Side-chain swaps in a minibinder against a Eubacteriales superoxide dismutase family protein

The surface covered by the binder had two neighbouring parts, both largely nonpolar. One was the N-terminal segment of the target, a superoxide dismutase family protein from Eubacteriales, with its short helix. The other was an exposed strand edge and the proline-containing loop beside it. All structures and outcomes described here were computed, and none was confirmed by experiment.

Target sequence: MRNFNGLCYVLNHSPNAVACVYGSESYSDIKGRVMFYQLRDYVIVRAEVSGLPKCDKPCESPIFAFHIHSGEECTGDKTDSFKNAGTHYNPNNCKHPYHAGDMPPLMGTDGKAFSMFMTDRFTVNEVIGKTVIIHLHPDDFATQPSGNSGEKIACGVINRNCNRR

Starting binder, 80 residues: GYSYELDIFRKGDDVWVIFTITNEETGEKLVIPLVFENAPKEDIESEEFAEFIVFFLVYLAREISGKDYDPDPEYTVKRH

The predicted pose of the binder on its target:
């Protein structure tokens, strides 16, 4: 199976690109890595993040919207810490949630998230230099332009071979 | 000890797998989503798929956490 071979690849190879993710000043405990593996016909994205906001309610786990943005800097101003990350990566001029940068959300458990997905919406080379953004709220997968995802709380620039294993 | 649960469901053309490890002594959970875009339906119906996914995710969970999860656990599977 194509999917099984791709998963084995992740176990045996270093990622082709990594975004080292850090939280804004207001969410300074957030840190993590988003790893990109280029396969022949698709990309595997693997995310490992800690320091995420926790839910106070029992039986609830917070869900965080998770996107690639077209901007190349994790900078901004005091109203938007990551303003310079720009908008969702959207080379095909689609509407949310069909932007190439629209990814499955992160699911937080005790401030941590570990997730993985396979996609053919982009190649690793396409996204080098772009940014990964974690949002405070879940993506509703309907509202333009960003799924009503709320504040950008963490960002990382996608670099070739940052933090290789 | 730990309990292991695999939830498999389709959302549109994608297969979603959510793997949950629960520490039965503390109630702490590790939840790992894995999404396969445009996966064939027969993949989600096979026991081979479930067995491989559990093996793979337990392997990664052990590597990432350093915890002594069972590398060949008894697990429950829920399919939607």
């Amino acid at each position: 199976m194509r999917n099984f071979n791709g998963l084995c690849y992740v176990l045996n190879h270093s990622p082709n690109a990594v975004a080292c993710v850090y939280g804004s000043e207001s969410y300074s405990d957030i840190k993590g890595r988003v790893m990109f593996y280029q396969l022949r016909d698709y990309v595997i994205v693997r995310a490992e993040v800690s320091g995420l906001p926790k839910c106070d309610k029992p039986c609830e786990s917070p869900i965080f919207a998770f996107h690639i943005h077209s901007g190349e800097e994790c900078t901004g101003d005091k109203t938007d810490s990551f303003k310079n990350a720009g908008t969702h990566y959207n080379p095909n001029n689609c509407k949310h949630p069909y932007h190439a940068g629209d990814m499955p959300p992160l699911m937080g458990t005790d401030g941590k998230a570990f997730s993985m997905f396979m996609t053919d919406r982009f190649t690793v080379n396409e996204v080098i230099g772009k940014t990964v953004i974690i949002h405070l709220h879940p993506d509703d997968f309907a509202t333009q332009p960003s799924g009503n995802s709320g504040e950008k709380i963490a960002c990382g620039v996608i670099n070739r071979n940052c933090n290789r294993r | 000890g730990y309990s292991y649960e695999l939830d498999i469901f389709r959302k549109g053309d994608d297969v979603w797998v959510i793997f949950t490890i629960t520490n039965e002594e503390t109630g702490e959970k590790l939840v790992i989503p894995l999404v396969f875009e445009n996966a064939p339906k027969e993949d989600i119906e096979s026991e081979e798929f479930a067995e491989f996914i559990v093996f793979f995710l337990v392997y990664l969970a052990r590597e990432i956490s350093g915890k002594d999860y069972d590398p060949d656990p008894e697990y429950t599977v829920k399919r939607h």

In the starting model, the binder's third strand paired with the target strand at Met116 and Met118. The binder's first helix lay across target Phe4, Leu7, Cys8, Leu11 and Phe114, while its second strand reached target Pro104, Pro105 and Met107. Each round made one or two swaps in the binder and was compared with the template, meaning the best design so far.

Round 1 tested Phe36Met/Leu60Lys, which was predicted to bind much more weakly. Phe36, on the third strand, had rested against target Asn3, Leu7 and Met118, and Leu60, on the helix, against target Leu11 and Phe114. The variant had no reliable placement on the target. Losing a flat ring or putting a charge among nonpolar side chains could each have been responsible, and the starting design remained the template.

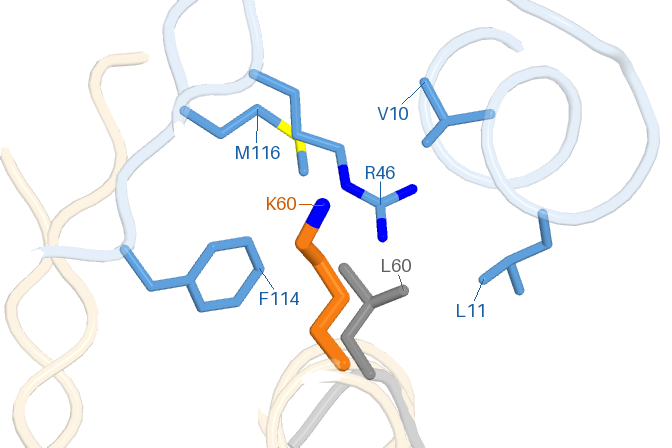
Leu60Lys overlaid on the earlier pose near target Leu11, Phe114 and Met116, with the old side chain gray, the new one orange and target residues blue. In every panel, a dashed line is a polar contact in that particular model; the text follows the consensus of the predictions, so the two can differ.

In round 2, Phe52Leu alone was predicted to weaken binding greatly. The ring of Phe52 had extended from the binder's helix to target Phe4, Leu7 and Cys8, and without it no convincing complex emerged. Since leucine is also hydrophobic, the size or flat face of the ring probably mattered here.

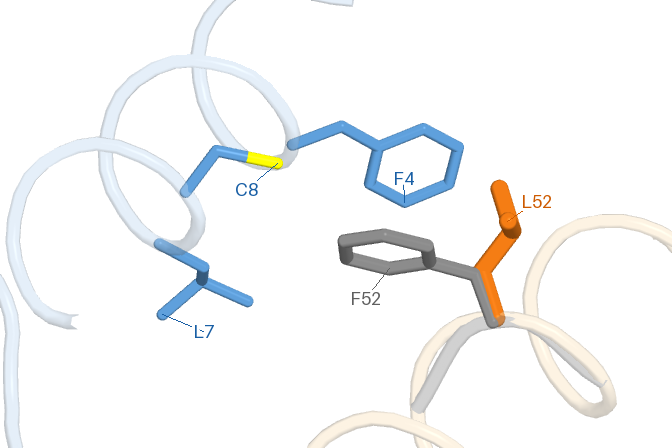
Phe52Leu overlaid on the earlier pose, with target Phe4, Leu7 and Cys8.

Leu34Ile/Phe56Tyr, in round 3, was also predicted to bind far more weakly. Leu34 on the strand and Phe56 on the helix had converged on target Leu7 and Met116, with Phe56 reaching Leu11 as well. The variant's position was uncertain. A branch closer to the backbone or an added hydroxyl might have disturbed this shared packing, but the two effects could not be separated.

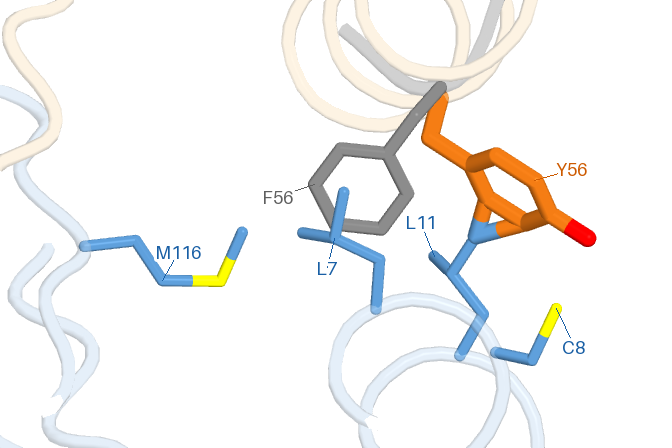
Phe56Tyr with target Leu7, Cys8, Leu11 and Met116.

Round 4 introduced Asp43Thr, which was predicted to weaken binding severely. Asp43 sat in a binder loop and had touched only target Met1, yet the threonine variant could not be placed with confidence. That peripheral contact does not explain so large an effect.

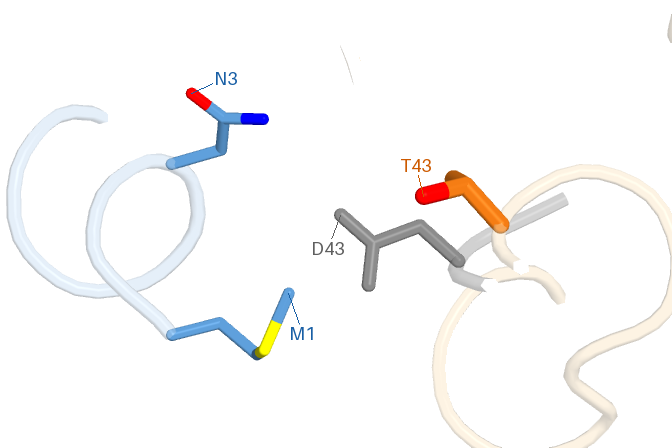
Asp43Thr overlaid on the earlier pose beside target Met1 and Asn3.

With Trp16Lys in round 5, the binder was again predicted to bind much more weakly. Trp16, on the second strand, had lain against target Pro104 and Pro105, a common arrangement for aromatic and proline rings. No dependable pose was found with lysine, whose flexible, charged side chain may have been ill suited to this nonpolar loop.

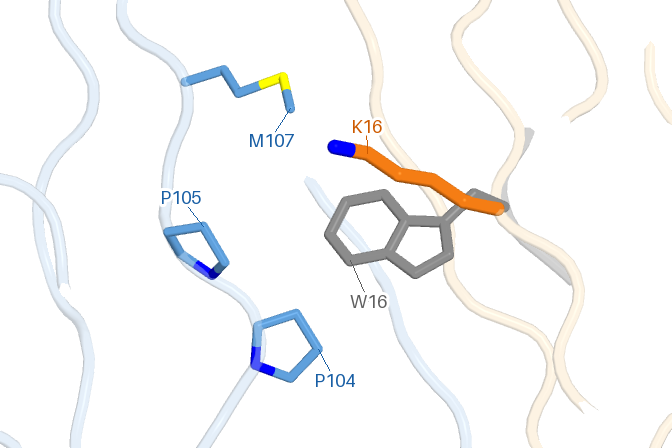
Trp16Lys overlaid on the earlier pose near target Pro104, Pro105 and Met107.

Round 6 combined Phe56Val/Leu60Phe and was predicted to weaken binding sharply. These residues lay one helical turn apart and had both touched target Leu11, with Phe56 also covering Leu7 and Met116, and Leu60 covering Phe114. The variant had no well-defined binding mode, which suggested that a ring farther along the helix could not simply replace the one removed. None of the swaps so far was kept.

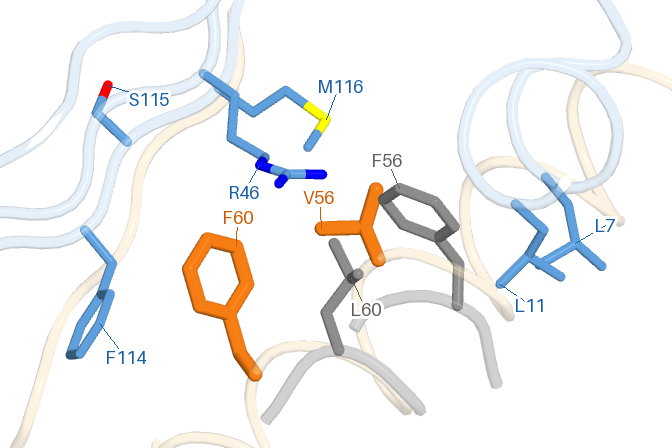
Phe56Val/Leu60Phe among target Leu7, Leu11, Phe114 and Met116.

In round 7, Ile32Ala/Pro33Leu on the third strand was predicted to bind more weakly. Ala32 still touched target Phe114, as isoleucine had. Leu33 kept proline's contact with target Ser115 and its backbone hydrogen bond to Met116, exchanged Met107 for Pro105, and added a backbone bond to Phe114. The binder shifted, however, so that Trp16 left target Pro104 and Glu37 no longer packed against target Thr119. Those losses may have outweighed the longer strand pairing, and the template was unchanged.

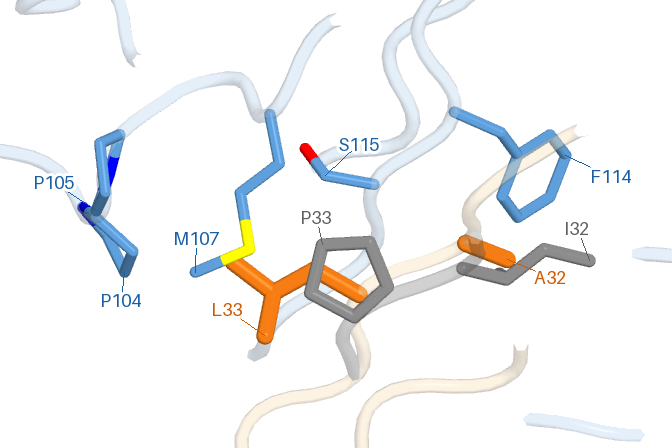
Ile32Ala/Pro33Leu with target Pro105, Met107, Phe114 and Ser115.

Glu37Gln/Phe49Asp, in round 8, was predicted to bind more tightly. Glu37, in the loop after the third strand, had touched target Met118 and hydrogen-bonded to Thr119, but lay close to the like charge of target Asp120. Neutral Gln37 kept the Thr119 bond, formed a backbone bond with Met118 and packed against target Phe117 and Arg121. On the binder's helix, Asp49 retained the contact with target Phe4, which binder Phe36 and Ile53 now also reached. Relief of charge repulsion was a plausible cause, although neither swap was tested alone. Both were carried into the new template.

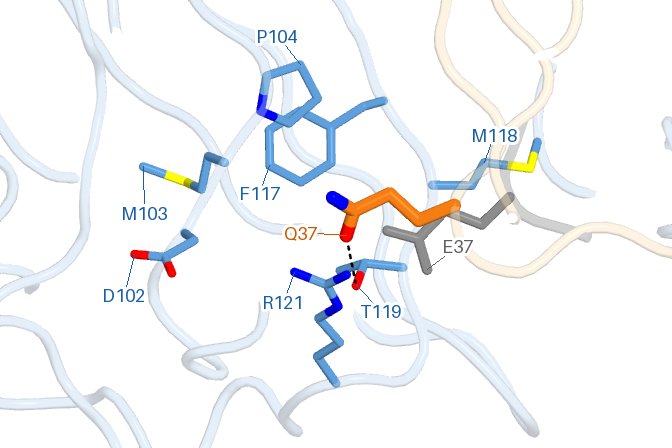
Glu37Gln with target Pro104, Phe117, Met118, Thr119 and Arg121.

Round 9 tried Phe56Lys, which was predicted to weaken binding. Lysine still reached target Leu7 and Leu11, presumably through its aliphatic stem, but lost the ring's contact with Met116. Together with the earlier paired swaps at this position, this suggested that the site preferred a large, wholly nonpolar side chain. Phe56 was retained.

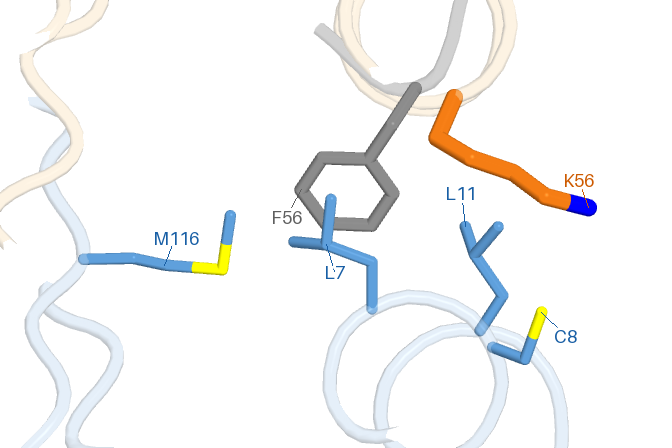
Phe56Lys with target Leu7, Cys8, Leu11 and Met116.

Ile32Leu, in round 10, was predicted to leave binding about the same. Leucine met target Phe114 just as isoleucine had, so either shape seemed adequate there. Elsewhere, binder Lys11 gained a contact with target Phe141, and binder Phe52 lost one with target Leu7. The swap was not adopted.

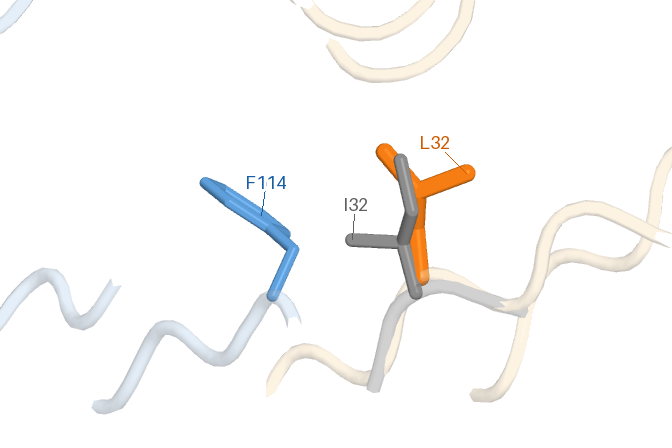
Ile32Leu beside target Phe114.

In round 11, Val35Phe was predicted to bind far more weakly. Val35 sat within the paired strand, its backbone hydrogen-bonded to target Met116 and Met118 and its side chain against target Pro104. The variant could not be positioned reliably, perhaps because the larger ring crowded the loop and kept the strands apart.

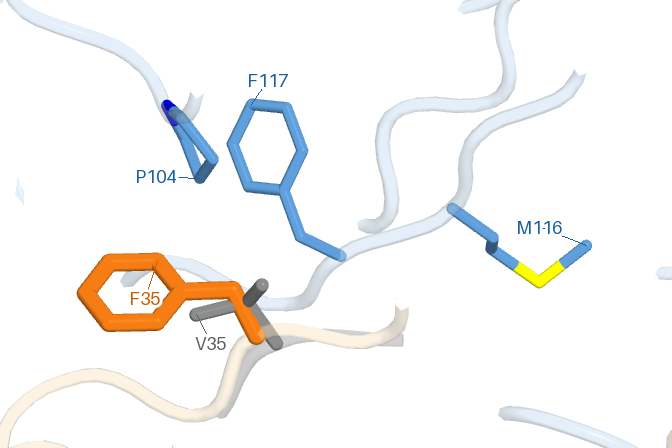
Val35Phe with target Pro104, Met116 and Phe117.

Round 12 brought Ile32Pro/Pro33Phe, which was predicted to weaken binding greatly. Pro32 still touched target Phe114, and Phe33 made backbone bonds with target Phe114 and Met116, but lost the former proline's contact with Met107. Binder Trp16 also lost target Met107, and Gln37 lost its hydrogen bond and packing with target Thr119. Either the new proline or the bulky ring may have distorted the strand, and both were discarded.

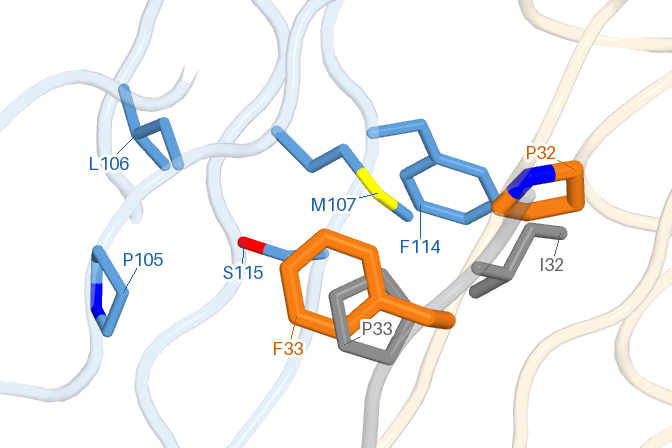
Ile32Pro/Pro33Phe with target Pro105, Met107, Phe114 and Ser115.

Pro33Val/Phe36Tyr, in round 13, made little difference to predicted binding. Val33 kept the contacts with target Met107 and Ser115 and, having the amide hydrogen that proline lacks, added a backbone bond to Phe114. Tyr36 touched target Arg2, Phe4 and Met118, as Phe36 did in the template. Farther along the strand, binder Val35 and Gln37 lost their backbone bonds to target Met118, so a gain at one end may have been cancelled at the other. The template stood.

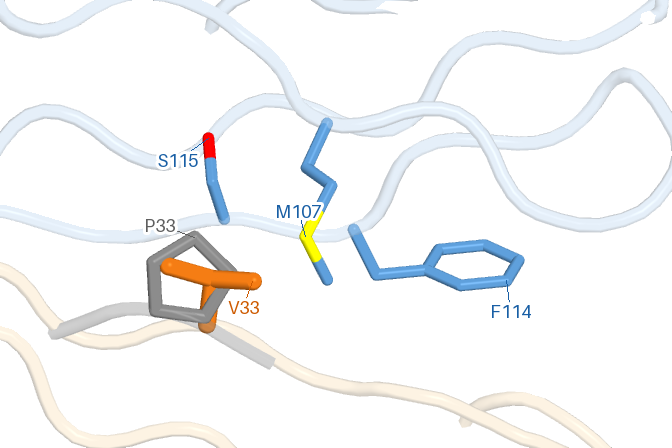
Pro33Val with target Met107, Phe114 and Ser115.

In round 14, the single swap Ile53Leu was predicted to strengthen binding. Both side chains projected from the binder's helix onto target Phe4, so the contacts did not account for the gain. Leucine generally suits helices better than isoleucine and may also have fitted the ring more closely. This variant became the template.

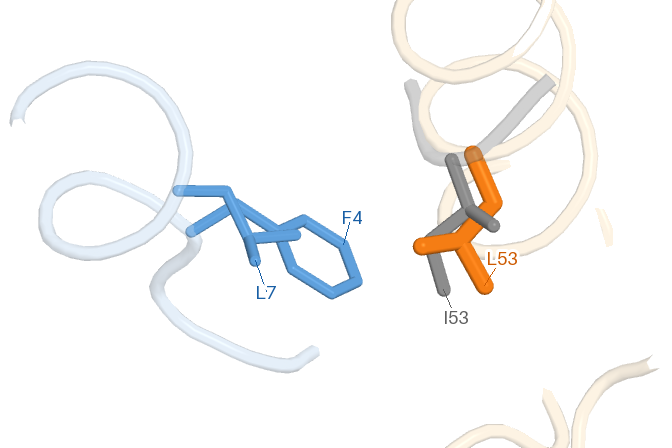
Ile53Leu beside target Phe4 and Leu7.

Round 15 tested Pro33Gln/Leu53Ile, which was predicted to bind about as tightly as the template. Gln33 hydrogen-bonded to target Ser115 and to the backbone of Pro105 and Met107, and extended the strand pairing to Phe114. The restored Ile53 still touched target Phe4, while binder Ile18 lost target Met107 and Gln37 lost its backbone bond to target Met118. The new polar bonds may have offset these losses and the return to isoleucine, but the pair was not kept.

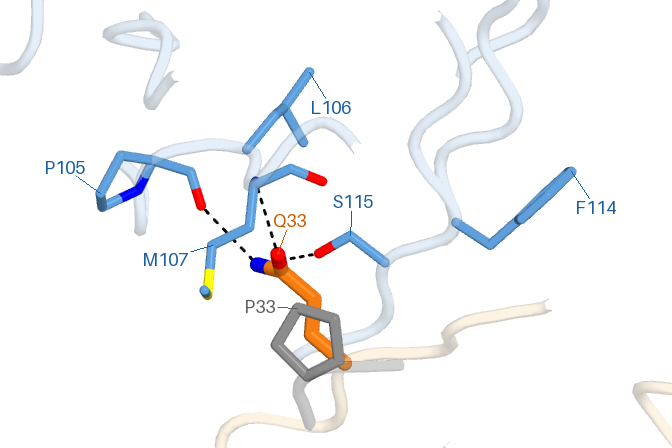
Pro33Gln with target Pro105, Met107, Phe114 and Ser115.

Trp16Tyr/Pro33Gln, in round 16, was likewise predicted to leave binding essentially unchanged. Tyr16 only grazed the target prolines that tryptophan had covered. Gln33 again bonded to target Ser115 and the backbone of Pro105 and Phe114, while binder Val35 and Gln37 lost their backbone bonds to target Met118. Close packing at position 16 thus appeared dispensable, at least alongside Gln33, and the earlier lysine result may have owed something to charge. The template was retained.

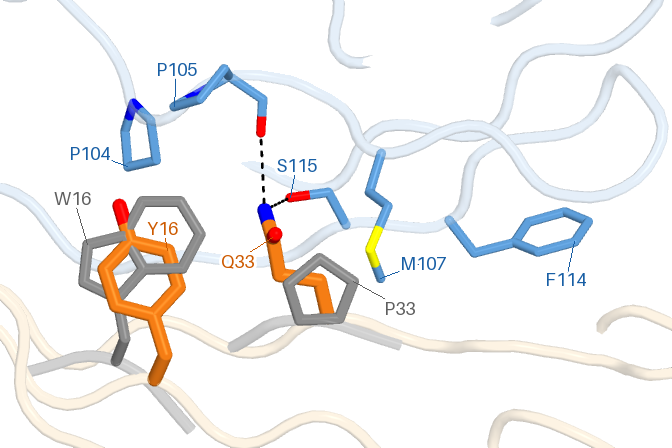
Trp16Tyr/Pro33Gln with target Pro104, Pro105, Met107 and Ser115.

In round 17, Glu63Gln had no appreciable effect on predicted binding. Glu63, on the binder's helix, had made only marginal contact with target Leu11 and Arg46, whereas glutamine hydrogen-bonded to Arg46. A bond at this edge may have been worth little in competition with water, and the swap was not carried forward.

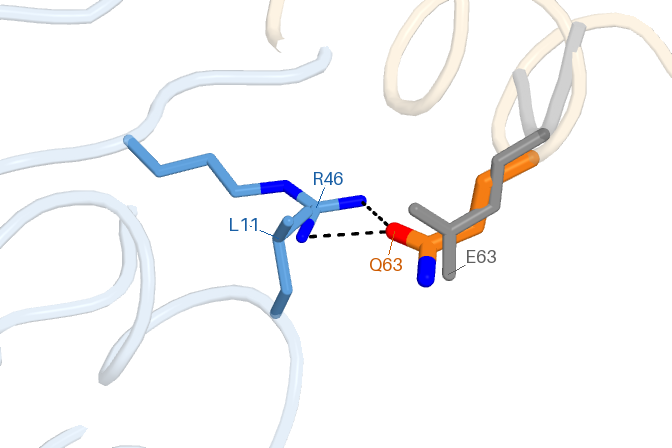
Glu63Gln near target Leu11 and Arg46.

The best design overall was the template from round 14, carrying Glu37Gln/Phe49Asp/Ile53Leu. It was predicted to bind much more tightly than the starting design, with a confidently modelled interface. In that model, binder Asp43 formed a salt bridge with target Arg2, and Asp49 hydrogen-bonded to the backbone of the same residue.

Final binder: GYSYELDIFRKGDDVWVIFTITNEETGEKLVIPLVFQNAPKEDIESEEDAEFLVFFLVYLAREISGKDYDPDPEYTVKRH

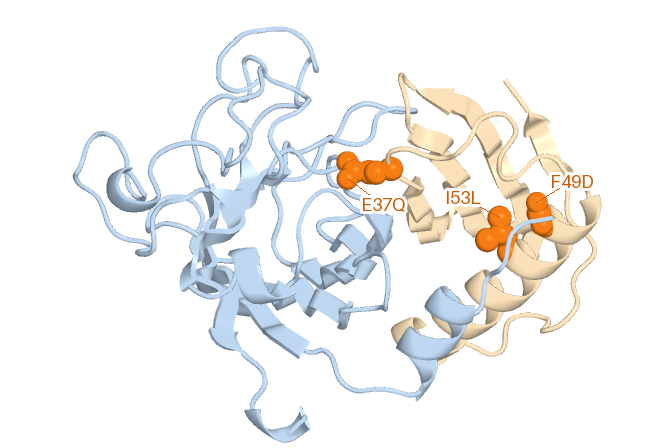
The whole final complex, with the target pale blue, the binder pale orange and the side chains that differ from the start shown as orange spheres.

Taken together, the predictions favored a binder that paired a strand with target Met116 and Met118 and covered the N-terminal helix with nonpolar side chains. They favored phenylalanine at binder positions 52 and 56, against target Phe4, Cys8, Leu7 and Leu11, with leucine at 53 beside Phe4 and a compact valine at 35 beneath Pro104. Aromatic residues suited positions 16 and 36, and aspartate suited 43. Neutral glutamine at 37, near target Asp120, and aspartate at 49 were favored as a pair. Leucines 34 and 60 appeared worth keeping, although they were changed only alongside other swaps.

There was more latitude at position 32 (isoleucine or leucine), 33 (proline, valine or glutamine) and 63 (glutamate or glutamine), where added hydrogen bonds brought no net predicted gain. The predictions argued against lysine on the nonpolar patches, a smaller side chain at 52, a ring at 35, threonine at 43, and joint changes at 32 and 33 that loosened the binder's contact with target Thr119.